# Mutations in a minibinder against an archaeal GON domain-containing protein

The starting design was a 67-residue minibinder with two helices, the first lying along its target, a GON domain-containing protein from unclassified Euryarchaeota.

Target sequence: MRMSLKAVLDEREIDPVLAGVCGIYCGTCEVYRAWVAQDRERLLEIAGARGVPVDRVLCTGCRMPGNFCFVGACPIRSCAESKGLAFCADCPEFPCAKIERAVEVAPGRVAVVQNGSRIRAIGWYAWLREQDARWRCPACHAKVAARDAACRTCGTVLGIP

Starting binder: NKEKEFEENIEDVKEEILIILISQIKFLMMLKMSKDPKQIKEIIKHNKEELEKDTKILHEKMKKALQ

Predicted complex (target, then binder):
């Protein structure tokens, strides 16, 4: 059986694209997941819910060259780049006012301060391994999204917060 | 038929090239994200092993397309 490009890449041990500059974990982000999966139906649903054209529901991940972010220019990413920082967690001001405001206004960023603190404590590589292990079905180990009530592969009811 | 098979073989080659390109972009990301020399060496070692595997697969797919 021929594996898809996505399936081959998903089997790689660590995917650095999932580690957002601000501390977001992209592996559970609805926009990122829909875009990389080329899930047209899901992209249309997101576009409708957000009141934007579907061609604006696109996310390459903030570390990709020539990246595109569905929210436009990101002041947090620009700040980190100007300081030569790979993560906001590496900044001595973390969590700064820009990060705290992002936590308040962006539902996808609610865990950014917690994630940043963990990245400081154990490094981004170990943190990504923890996130990958956390967001898996306890029965079949398939990847799951933050809002899945049940595993889409095996149907196991999920208790993931 | 032979035309459909050839087109499928070319798509396999394209996909493998994309896997390699994306993997090397991610390798660069990891190097930029890491400051610890021990971790950097581990990242290089892992990428060398993965690139060797991917290159062998690409060669096999190109060989099949040339038949």

On the binder's first helix, L18, I19 and I22 covered a hydrophobic patch formed by target L5, V8 and L9. Further along, M29, M30 and M33 gathered around target P16, the latter two also reaching target W124. Salt bridges joined binder D12 to target R2, K26 to target D15, and both E50 and D54 to target R12.

All structures and effects on binding described here were computed, not measured. Residues belong to the binder unless marked as the target's, and each round was compared with the reference, the best design up to that point.

1. K26->M/M33->W replaced the lysine paired with target D15 and the methionine nestled among target P16, R63, A86, F87 and W124. The pair was predicted to be tolerated, and the reference stayed. W33 kept those neighbours and added target A19 but lost a backbone hydrogen bond to target W124, while M26 lost the salt bridge. New packing, including Q39 and E42 against target Y125, may have compensated.

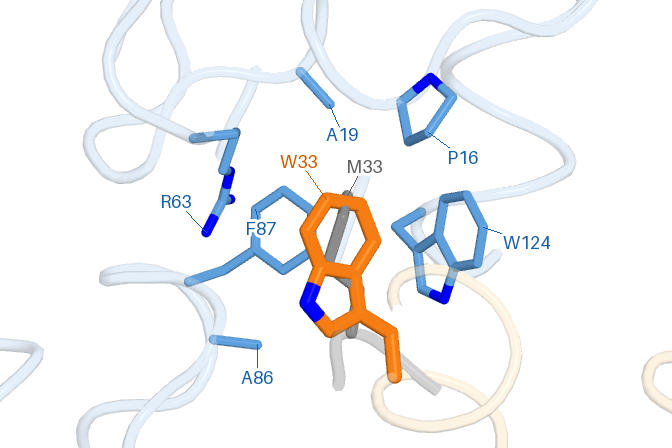
M33->W among target P16, A19, R63, A86, F87 and W124, with the old side chain gray, the new one orange and target residues blue. Throughout, dashed lines are the polar contacts of just the one model drawn; some don't hold up in repeat predictions, and the text doesn't count them.

2. D12->N/E50->L removed acids that bridged to target R2 and R12, respectively. This was predicted to be tolerated and was not carried forward. N12 hydrogen-bonded to target R2 and L50 rested against target R12, suggesting that neutral contacts could substitute for both salt bridges.

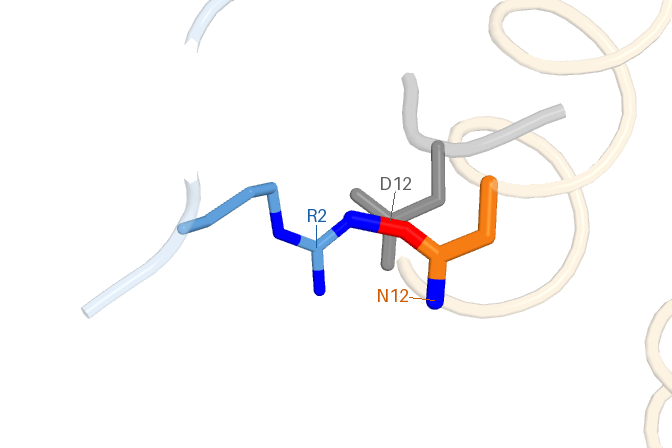
D12->N beside target R2.

3. K26->L/E50->W put hydrophobic residues in place of the charged partners of target D15 and R12. The combination was predicted to be damaging. L26 touched only target P16, W50 grazed target R12, and L18 and I19 lost contact with target L5. Since each salt bridge had been given up before without net cost, poor fit of the replacements or the loss of both together seemed likelier causes.

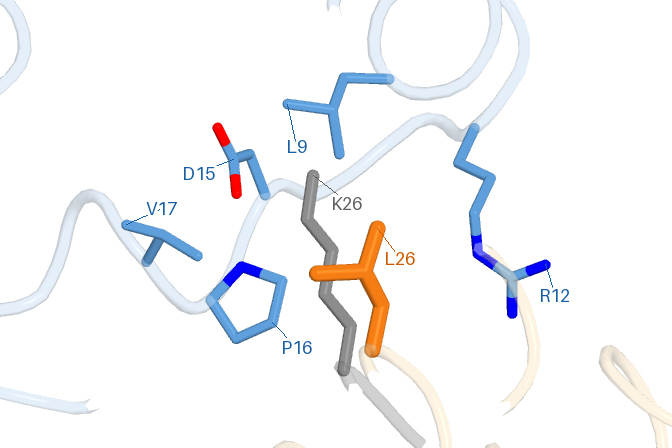
K26->L near target D15, P16 and V17.

4. D12->N/E16->Q turned two acids into amides; D12 had paired with target R2, while E16 had no lasting contact. Predicted to be advantageous, this design became the reference. N12 hydrogen-bonded to target R2, S23 to target R12 and Q39 to target W124, though Q16 found no partner. D12->N had brought no gain in round 2, so removing the charge at 16 may have helped, but neither mutation was tested alone.

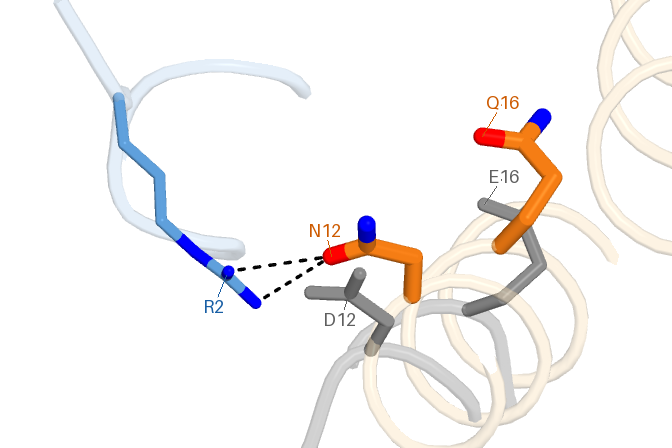
D12->N/E16->Q shown with target R2.

5. M30->K/M33->K placed charges where both methionines had lain against target P16 and W124. The result was predicted to be severely damaging. The binder could not be placed reliably, leaving no contacts to interpret. Burying two lysines against a largely nonpolar surface was probably too costly.

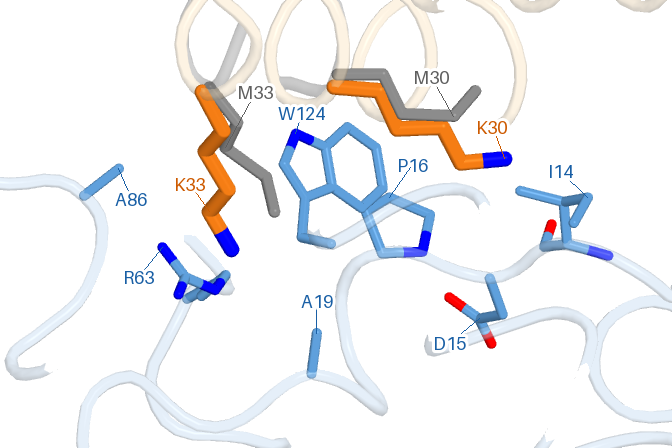
M30->K/M33->K overlaid on the reference pose, near target I14, P16, R63 and W124.

6. E15->F/I19->S/M33->K altered an acid paired with target R2, an isoleucine on target L5 and V8, and the methionine beside target F87 and W124. Together they were predicted to be highly damaging. No dependable binding arrangement emerged. Weakening both hydrophobic patches was a plausible cause, although the three effects could not be separated.

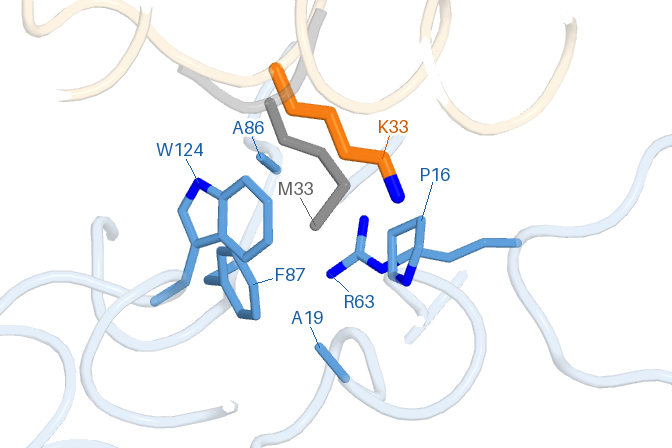
M33->K overlaid on the reference pose, among target P16, R63, A86, F87 and W124.

7. Q39->E/K61->L changed the second helix, where Q39 touched target W124 and Y125 and K61 had no regular partner. These mutations were predicted to be advantageous, and both joined the reference. E39 added hydrogen bonds to the backbone of target W124 and Y125, whereas L61 only brushed target R2. Those two aromatic residues begin a target helix, where exposed backbone NH groups suit a carboxylate, making E39 the likelier contributor.

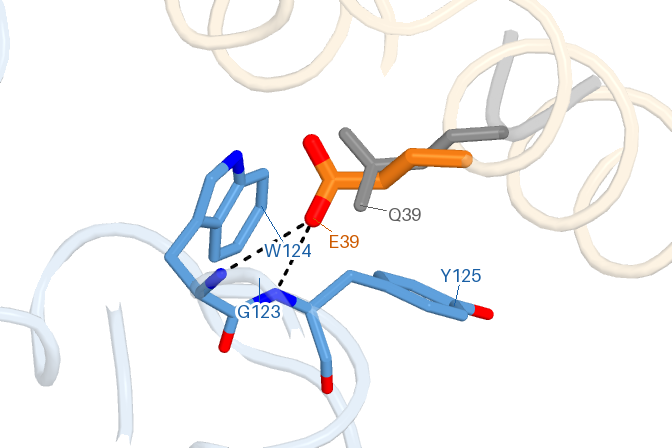
Q39->E beside target G123, W124 and Y125.

8. S34->P/I57->L/L61->A replaced a loop serine hydrogen-bonded to target W124 and two residues that skimmed target R2. The set was predicted to be damaging. P34 met target A86 and made a backbone hydrogen bond to target W124, but M33 lost target P16 and A86, and positions 57 and 61 made no steady contact. A stiffer loop may have unseated M33.

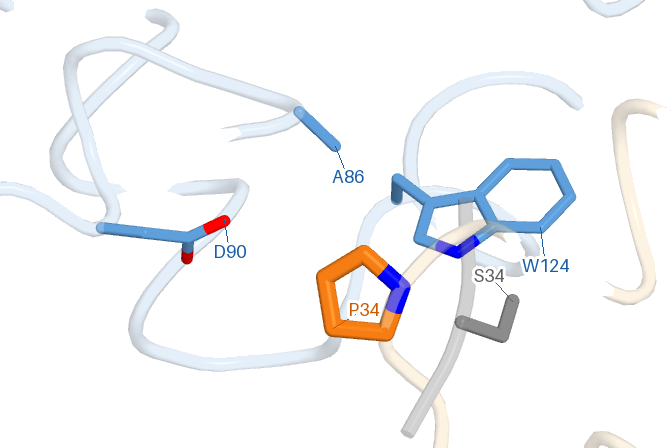
S34->P near target A86, D90 and W124.

9. M33->L/E39->F exchanged the methionine reaching from target P16 to W124 and the glutamate bonded to the target backbone. This was predicted to be strongly damaging. L33 no longer reached target P16 or R63, and F39 lay against target W124 and Y125 without hydrogen bonds. Hydrophobicity apparently could not replace reach at one position, polar bonding at the other, or both.

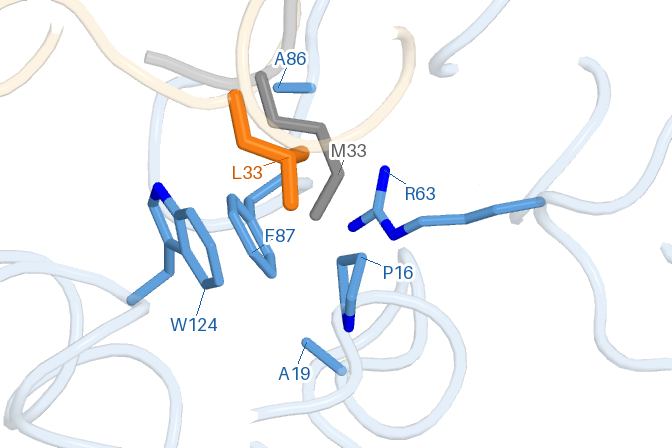
M33->L among target P16, R63, A86, F87 and W124.

10. E15->H/S34->A changed an acid in marginal contact with target R2 and L5, and the serine bonded to target W124. The variant was predicted to be damaging. H15 packed more closely and bonded to the backbone of target M3, but A34 lost the serine's hydrogen bond and E39 lost its bond to the backbone of target W124. Losses there seemingly outweighed gains near the target's N-terminus.

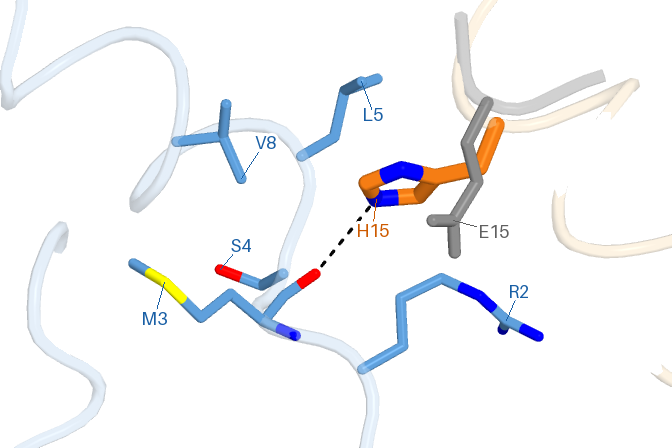
E15->H beside target R2, M3 and L5.

11. K26->Y/M29->I replaced the partner of target D15 and a methionine touching target P16, V17 and R63. The pair was predicted to be very damaging. Y26 spread to target V17 and M64 without a salt bridge, and I29 retained only target P16. Because round 1 had tolerated losing that bridge, the bulky ring or the shorter, branched isoleucine was the more probable problem.

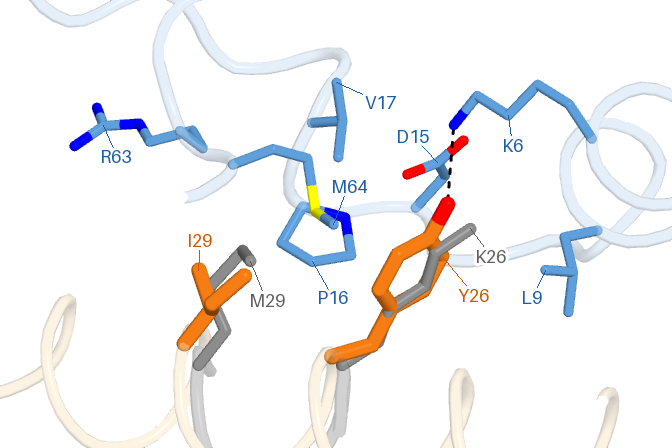
K26->Y/M29->I near target D15, P16, V17, R63 and M64.

12. E15->D/E50->L shortened the acid grazing target R2 and L5 and removed the one paired with target R12. The mutations were predicted to be tolerated, leaving the reference in place. D15 remained peripheral and L50 still lay against target R12. As in round 2, packing seemed sufficient at position 50.

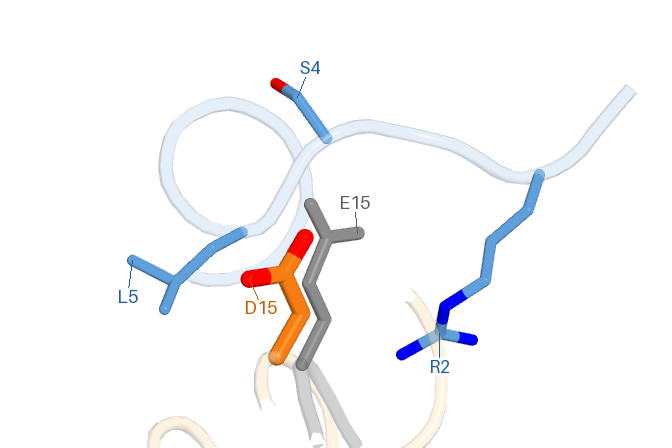
E15->D beside target R2, S4 and L5.

13. N12->D/Q16->M changed two amides at target R2, N12 now resting against it and Q16 hydrogen-bonding to it. The change was predicted to be tolerated but was not kept. Both new residues made only glancing contacts near target M3, suggesting that neither amide was essential.

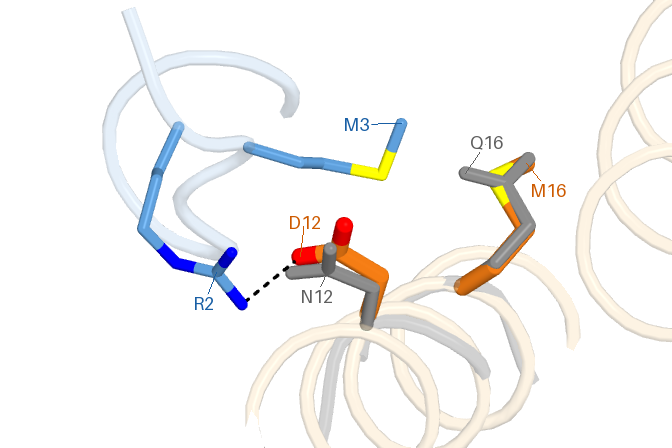
N12->D/Q16->M beside target R2 and M3.

14. I19->S/M30->K made polar an isoleucine covering target L5 and V8 and a methionine touching target I14, P16, W124 and Y125. This was predicted to be severely damaging. The binder shifted, S19 lost contact, and L18 and I22 came away from target L5 and L9, respectively. K30 bonded to the backbone of target I14, apparently too little to repay the lost hydrophobic packing.

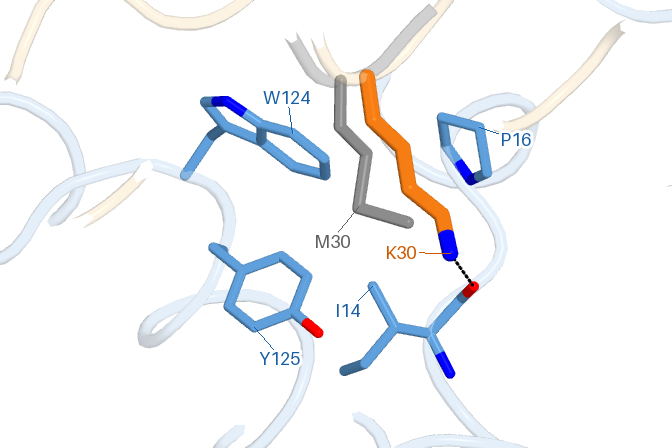
M30->K among target I14, P16, W124 and Y125.

15. E15->N/L18->K altered two neighbours of target L5, which E15 had touched lightly and L18 more fully. The substitutions were predicted to be tolerated, and the reference stood. N15 stayed marginal, while K18 still leaned on target L5, presumably using its hydrocarbon stem and leaving its charge in solvent.

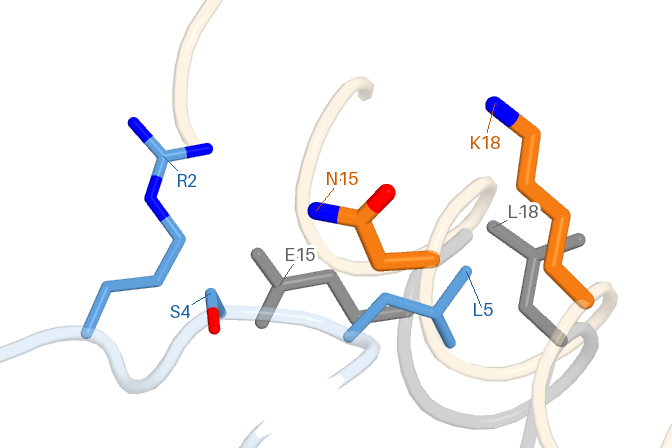
E15->N/L18->K beside target R2, S4 and L5.

16. E7->K/H46->Y/E50->Y changed an acid with no stable contact, a histidine on target I14 and the glutamate paired with target R12. The trio was predicted to be advantageous and became the reference. Both tyrosines kept their predecessors' packing and added hydrogen bonds, Y46 to the backbone of target E13 and I14, and Y50 to target E13. These bonds probably explained the gain, though a longer-range charge effect from K7, which had no partner, remained possible.

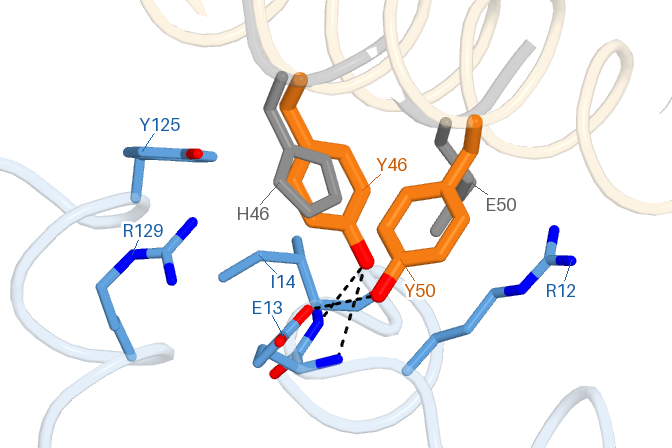
H46->Y/E50->Y near target R12, E13 and I14.

The best design came from round 16 and carried E7->K/D12->N/E16->Q/Q39->E/H46->Y/E50->Y/K61->L. It was predicted to bind far better than the starting design, with a confidently modelled interface.

Final binder: NKEKEFKENIENVKEQILIILISQIKFLMMLKMSKDPKEIKEIIKYNKEYLEKDTKILHELMKKALQ

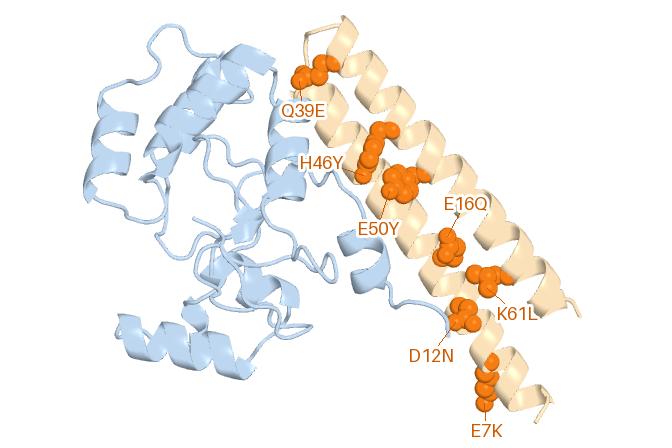
The final complex, with the target pale blue, the binder pale orange and side chains that differ from the start as orange spheres.

For this target, the predictions favored two hydrophobic anchors: I19 and I22 on target L5, V8 and L9, and long, flexible side chains at 29, 30 and 33 around target P16 and W124. Tryptophan was also accommodated at 33. Around these anchors, they favored lysine at 26 facing target D15, serine at 34 bonding to target W124, glutamate at 39 capping that residue's helix, and tyrosines at 46 and 50 along target R12 to I14. Positions 12, 15, 16 and 18 were more forgiving, with a neutral residue perhaps preferable at 16.

The predictions disfavored lysine at 30 or 33, serine at 19, shorter branched residues at 29 or 33, leucine or tyrosine at 26, tryptophan at 50, and loss of the hydrogen-bonding side chains at 34 and 39. Each of these was seen only alongside other mutations, so its individual cost remained an inference.